# Fitting a nanobody to a spider metalloendopeptidase

A tryptophan on one of the target's strands lends its broad ring to this binding site, which also takes in helical residues and a long loop. The target is a metalloendopeptidase from Araneoidea spiders, possibly a single domain of it, and the binder is a nanobody.

Target sequence: MALPSRVTSENEAAEKKGEDDEADEKNDAWEIRYEIDPILDFKRRHLENAMDEIEKYSRIQFLPRTTQRCYLNITKDDGCYFNSGDNCFQIISLGVGCRDFGTILHELLHVFGFEHEHNRPDRDEHLVIHWENIEEEHKIQFEKLETSKYLWNDFPIDYESIMIYDSYSFSKNDLMTIERKNGGELVRNNKLSEIDKEKLRKL

Starting nanobody: QVQLQESGGGLVQPGGSLRLSCAASGSISKILTMGWYRQAPGKQRELVAAISIVGSTNYADSVKGRFTISRDNAKNTVYLQMNSLKPEDTAVYYCTARVIVNWQDYWGQGTQVTVSS

The two are predicted to dock like this:
Amino acid sequence: MALPSRVTSENEAAEKKGEDDEADEKNDAWEIRYEIDPILDFKRRHLENAMDEIEKYSRIQFLPRTTQRCYLNITKDDGCYFNSGDNCFQIISLGVGCRDFGTILHELLHVFGFEHEHNRPDRDEHLVIHWENIEEEHKIQFEKLETSKYLWNDFPIDYESIMIYDSYSFSKNDLMTIERKNGGELVRNNKLSEIDKEKLRKL
Amino acid sequence: QVQLQESGGGLVQPGGSLRLSCAASGSISKILTMGWYRQAPGKQRELVAAISIVGSTNYADSVKGRFTISRDNAKNTVYLQMNSLKPEDTAVYYCTARVIVNWQDYWGQGTQVTVSS
């Protein structure tokens, strides 16, 4: 069979077809167009690394904005927050004290419907909220989410989640505001947990 | 903007079944949640069932075991299979959807379900 070394080439074509299938899978990516305020350029690498971490476990793709009207604006304002915005314009604020990798990762996950673990509709089965230790104007941060709007009802509470508040968050008197039922301190996390990764894979 | 088109309401005898459908159309990115609320005359609108983009469901206690919610993400359509219907299920049923782009809730016009002998 002098010339049909091509029989193996046909098998290679099938393998290349498989690679094209992977490219087709990426065409269903959840694209997020973003802009980073130049005042934050010194943190660009941290921002890009957090985006890469999310992309690693999901079909999400972060792309720099060019002309799109709908985008995520990453800017400097007061405090750490995500605002879902108006008319497809979303905002992440990275104020002073909000620019470490874990905080960036936390705020980026809000874009995809991740909420704080203590706001879970079922949180009272797992956590104790010490309302008397929370400054009045911050009590709204501890309200439970409506079950109909919560994406993750089939996932258990995750004490290792990047979306955990530590036990002293919003304390007015240096006493715990949140703790595990039957005791136990919550600590701030700075990486995706295994459950965070599972949630990303389902998106 | 997103538009919700409901179908499948009507008159049915107690113990009967209906299937509601709601299709979302318009300028759509991802739809985080879809669901059904209902409102009987003189009562507050109440949740019936909801389903998230990842398939997680939530049901009102009054319908658990009788109603099943499902969604087809490719068609942006939510379904409510209502079995073992009772007169107290009589209400206008409203489809709702929350979109990721602005986390805004959209509502359908409602479809009447009447359970009566």

Every structure and binding outcome here is computed, not measured. Residues are numbered sequentially along each chain, without an antibody numbering scheme. Each design mutates the incumbent, the best binder so far, and is compared with it.

## Design 1: S56N

The binder's S56, in CDR2, grazes target L151, N153 and D154. Would you expect S56N to destabilise the complex?

Result: Yes, the complex is likely much less stable. No reliable pose emerges, and the starting nanobody remains the incumbent. Asparagine is polar like serine but larger, so space may be tight beside this loop.

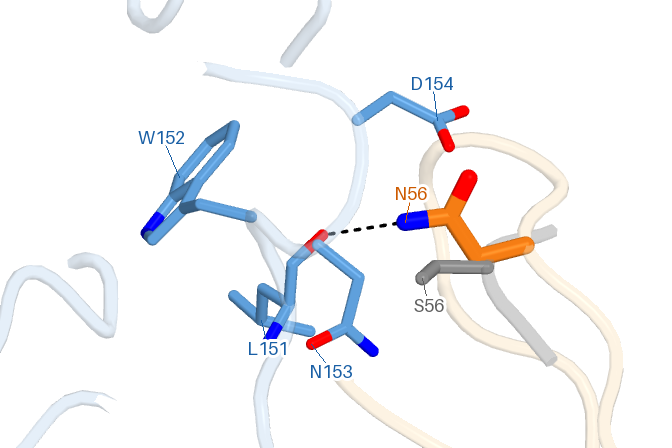
Binder mutation S56N beside target L151 to D154, with the old side chain gray, the new one orange and target residues blue. Only one of the repeated predictions is pictured each time, with dashes for its possible hydrogen bonds; the description keeps to bonds found in a majority of the models.

## Design 2: L32F

In CDR1, L32 rests against target L151. If L32F were made, would you predict a stronger or weaker binder?

Result: Weaker, so the mutation is dropped. Phenylalanine keeps L151 and reaches target F112 and G113, but the binder's I100 loses F112. The ring may simply take over a neighbour's contact.

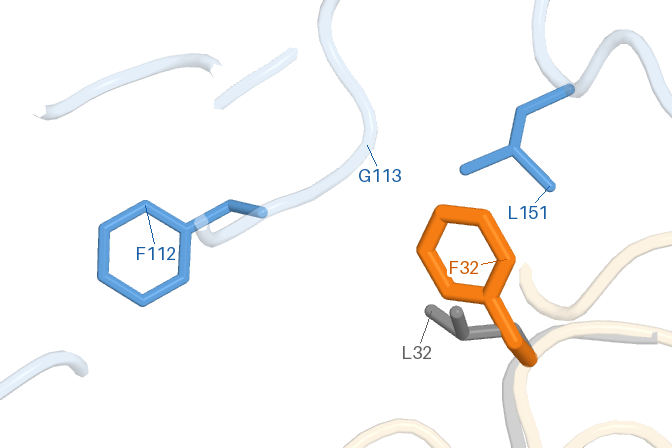
L32F with target F112, G113 and L151, the old binder laid onto the new pose.

## Design 3: K30L, L32I, R98N

The binder's K30 and L32, in CDR1, lie against target W30 and L151 respectively, while R98 in CDR3 meets target K149. Do K30L, L32I and R98N together weaken or strengthen the predicted grip?

Result: They weaken it greatly and are discarded. The binder has no dependable placement. Two long, charged side chains are lost and a third is reshaped, so no single mutation can be blamed.

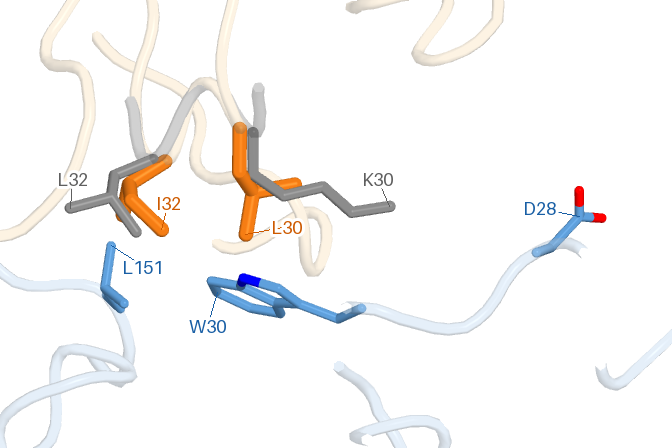
K30L and L32I near target D28, W30 and L151, the variant laid onto the earlier design's pose.

## Design 4: S56Y

The binder's S56 has only light contact with target L151, N153 and D154. Does S56Y leave predicted binding intact?

Result: No, it impairs it severely, and serine stays. The model cannot settle on a pose. As with asparagine, extra bulk is a plausible cause.

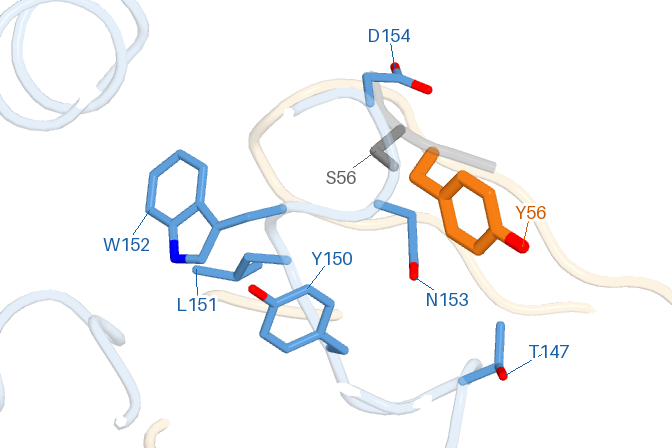
S56Y alongside target T147 and Y150 to D154.

## Design 5: D105N

D105, in CDR3, forms a salt bridge with target K149. Statement: D105N would impair recognition of the target. True?

Result: True, recognition is predicted to suffer, and the incumbent stands. The pose becomes uncertain. Asparagine keeps roughly the same shape without the negative charge, suggesting that the charge pairing helps hold the starting binder.

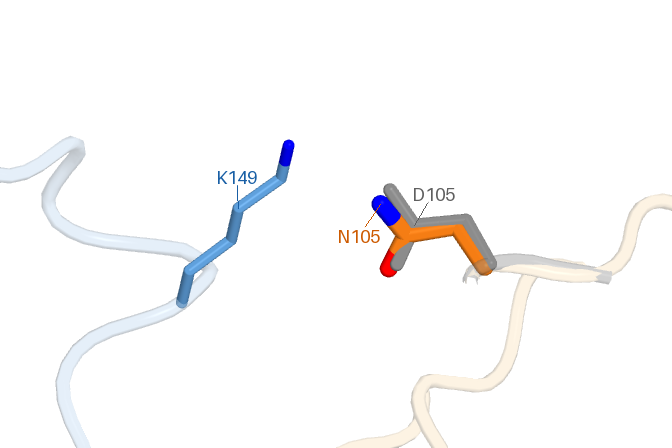
D105N and target K149, the variant laid onto the earlier design's pose.

## Design 6: I53V

I53, in CDR2, brushes target L203. Would you expect I53V to destabilise the complex?

Result: Yes, the complex is likely destabilised, so isoleucine stays. Valine, one carbon smaller, brushes L203 too, and the pose shifts. The local contacts do not explain the loss.

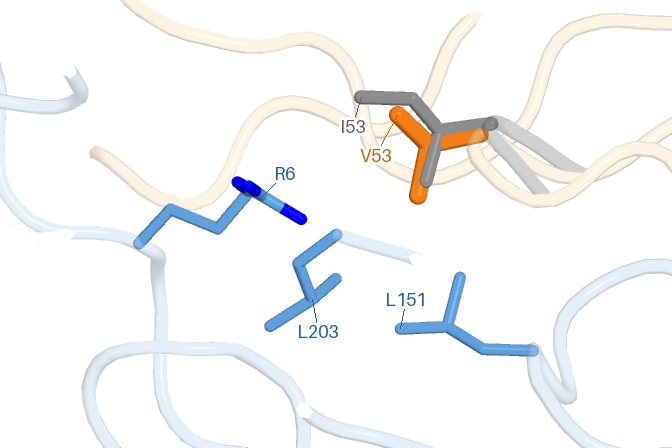
I53V near target R6, L151 and L203.

## Design 7: S56K

The binder's S56 sits at the edge of target L151, N153 and D154. With S56K, would you predict a stronger or weaker binder?

Result: Much weaker, and it is set aside. Lysine could in principle pair with target D154, but no credible pose appears. A third larger side chain faring poorly points to size as the problem.

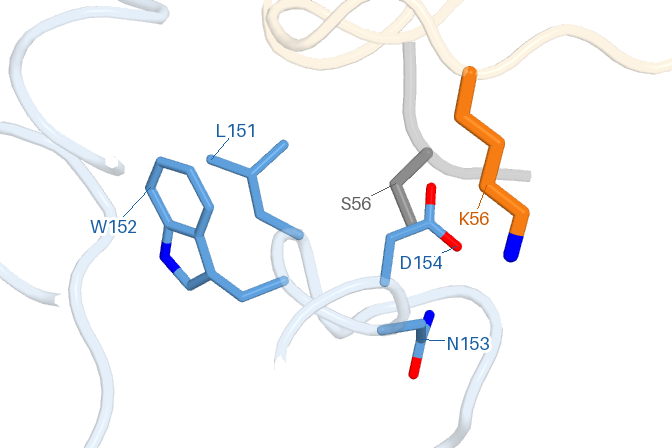
S56K beside target L151, W152, N153 and D154.

## Design 8: T33I, V101F, W103R

T33 in CDR1 contacts target K149. In CDR3, V101 meets target C88, and W103 lies against target F82, S84, G113 and E115. Do T33I, V101F and W103R together weaken or strengthen the predicted grip?

Result: They strengthen it, and this design becomes the incumbent. I33 keeps K149 and adds target L151, F101 settles against target C70 and Q90, and R103 only skims target S84 and D86. The binder's L32 gains target W30, while I100 loses target F112. Added hydrophobic contact at 33 and 101 may be responsible, but this design cannot apportion the credit.

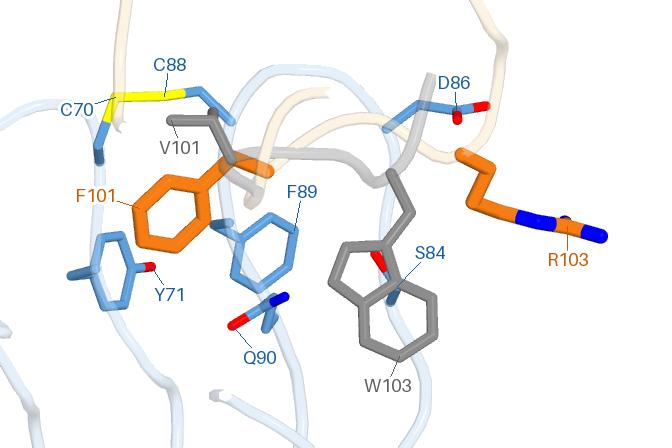
V101F and W103R with target C70, Y71, S84, D86, C88 and Q90.

## Design 9: L32S

The binder's L32 now touches both W30 and L151 of the target. Does L32S leave predicted binding intact?

Result: Yes, essentially untouched, so the incumbent keeps its place. Serine retains L151 but loses W30. The pose shifts, the binder's I100 regains target F112, and R103 forms a salt bridge with target E115. These gains may offset the lost contact.

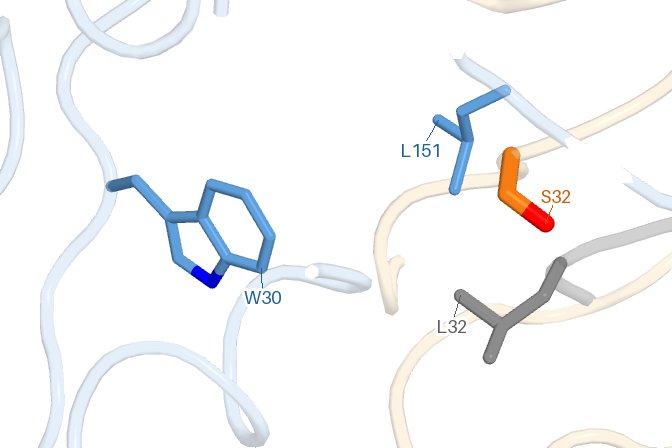
L32S with target W30 and L151.

## Design 10: S56K

In the incumbent, S56 hydrogen-bonds to the backbone of target N153. Statement: S56K would impair recognition in this setting. True?

Result: True, predicted recognition falls sharply, and serine is retained. Again there is no trustworthy pose. Lysine removes the short hydroxyl group that reaches the backbone and probably crowds the loop as well.

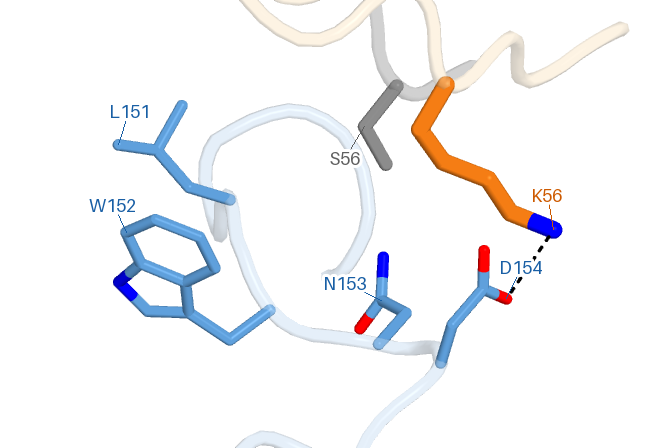
S56K next to target L151 to D154.

## Design 11: A50G, V54L, N102H

In CDR2, A50 contacts target S148, and V54 nestles against target W152, K202 and L203. N102 in CDR3 grazes target S84. Would you expect A50G, V54L and N102H together to destabilise the complex?

Result: Yes, it is likely far less stable, and none is kept. G50 and H102 make no lasting contact, and L54 trades L203 for target L151. The binder's L32 and S52 both lose L151, including S52's hydrogen bond to its backbone. New hydrogen bonds from S56 to target D154 and from R98 to the target's K149 backbone apparently fail to compensate. Losing the hold around L151 may be the cost, though no mutation is tested alone.

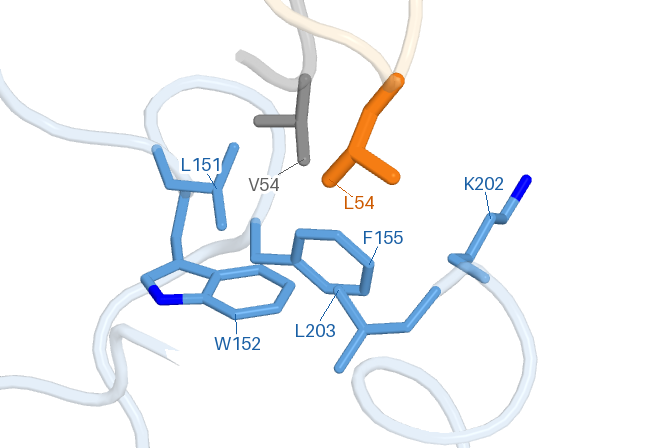
V54L among target L151, W152, F155, K202 and L203.

## Design 12: I53V

The binder's I53 now lightly touches target W30, L151 and L203. With I53V made here, would you predict a stronger or weaker binder?

Result: Stronger, and it becomes the incumbent. Valine sits firmly against target W30. The same mutation is unfavourable in design 6, where it makes no such contact, so its value seems to depend on how the rest of the binder positions it.

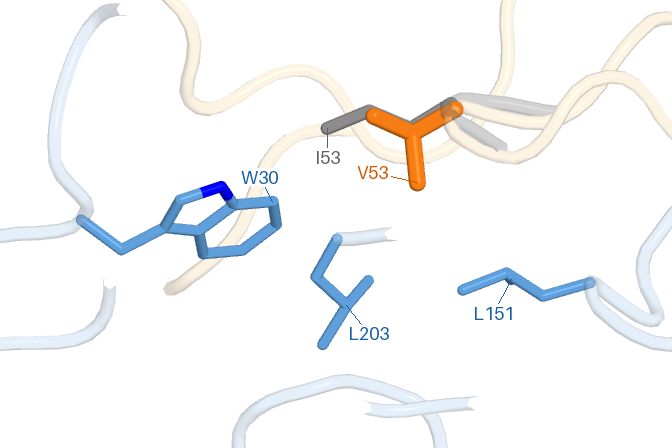
I53V with target W30, L151 and L203.

## Design 13: F101V

The binder's F101 spreads across target I32, C70, Y71, C88 and Q90. Does F101V weaken or strengthen the predicted grip?

Result: It weakens it, so phenylalanine stays. Valine reaches only target N87 and C88, the pose shifts, and the binder's L32 loses target W30. R98 gains contact with target K149, and R103 gains a hydrogen bond to the target's H110 backbone and a salt bridge with its E115, evidently too little in return. This lone reversal suggests that the ring's broad coverage matters.

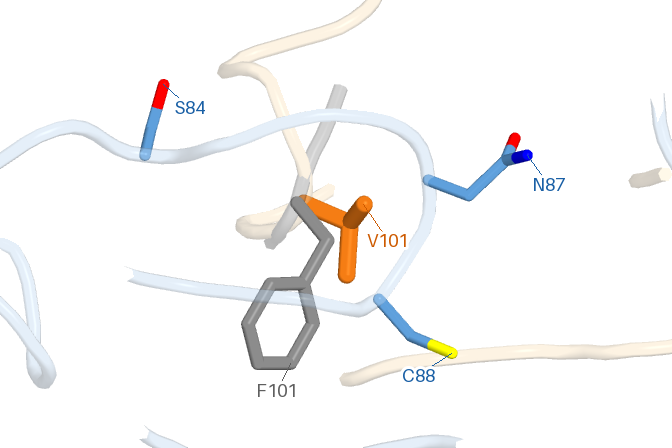
F101V near target S84, N87 and C88, the old binder laid onto the new pose.

## Design 14: N58T

N58, in CDR2, rests on target T147 and S148. Does N58T leave predicted binding intact?

Result: Yes, and it improves it, giving a new incumbent. Threonine keeps both contacts and adds a hydrogen bond to the T147 backbone. Its compact, hydroxyl-bearing side chain probably suits this polar stretch better.

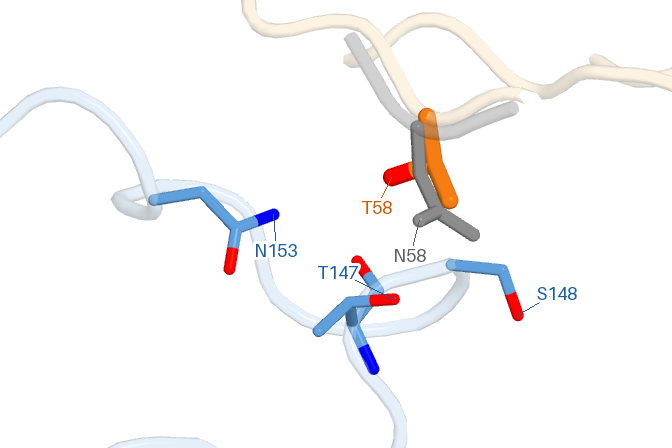
N58T with target T147, S148 and N153.

## Design 15: S52G, S56K, I100V

In CDR2, S52 touches target L151 and hydrogen-bonds to its backbone, while S56 skims target L151, N153 and D154. I100 in CDR3 lies against target W30, V111 and F112, and its backbone hydrogen-bonds to target Q90. Statement: S52G, S56K and I100V together would impair recognition. True?

Result: True, predicted recognition is greatly impaired, and the incumbent holds. No convincing pose is found. S56K alone has the same effect in designs 7 and 10, so the other two mutations cannot be judged.

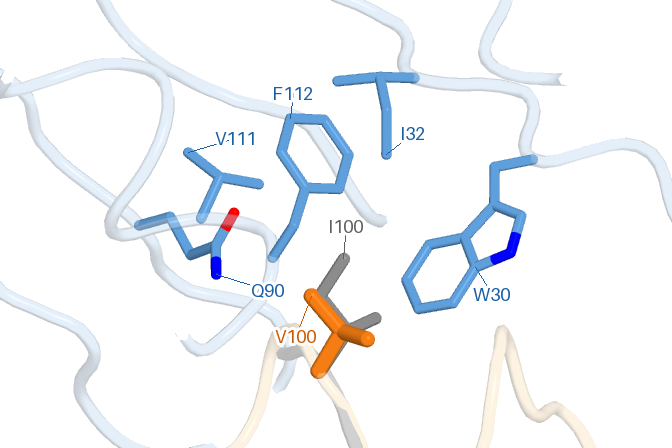
I100V with target W30, I32, Q90, V111 and F112, the variant laid onto the earlier design's pose.

## What the target wants

The best binder is design 14, carrying T33I, I53V, N58T, V101F and W103R. It is predicted to bind far better than the start, with a confidently modelled interface.

Final nanobody: QVQLQESGGGLVQPGGSLRLSCAASGSISKILIMGWYRQAPGKQRELVAAISVVGSTTYADSVKGRFTISRDNAKNTVYLQMNSLKPEDTAVYYCTARVIFNRQDYWGQGTQVTVSS

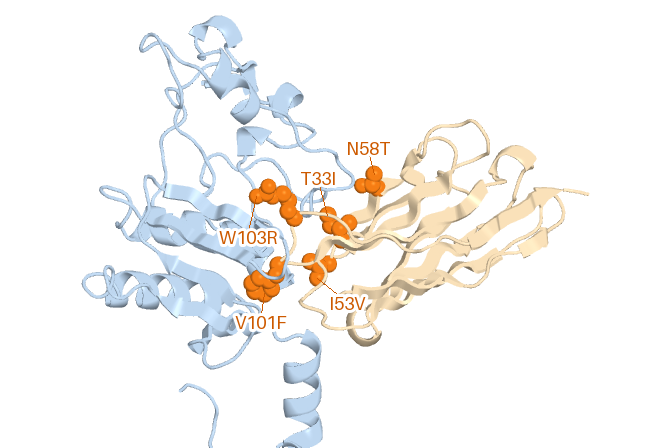
The whole final complex, target pale blue and binder pale orange, with side chains that differ from the start as orange spheres.

Along the target loop from T147 to D154, the predictions favor compact polar side chains: threonine at binder position 58 and serine at 56. The binder's S52 also hydrogen-bonds to this loop's backbone, while L47, A50 and I33 rest against it and V54 bridges target W152, K202 and L203. Most of these supporting residues are never tested alone.

Around target W30, the modelled interface uses the binder's K30, L32, V53 and I100, the last also reaching target V111 and F112. Valine at 53 is favored only in the later setting. Position 101 prefers phenylalanine to valine, covering target C70, Y71, C88 and Q90. The binder's R103 ends up hydrogen-bonding to target N83, S84 and G85, though its own contribution is unknown.

The predictions argue against phenylalanine at binder position 32 and against neutralising D105, both tested only in the starting binder. D105's salt bridge is absent from the final model, where the binder's R98 lies near the like charge of target K149. Above all, they favor keeping position 56 small: asparagine, tyrosine and lysine each bring a large predicted loss.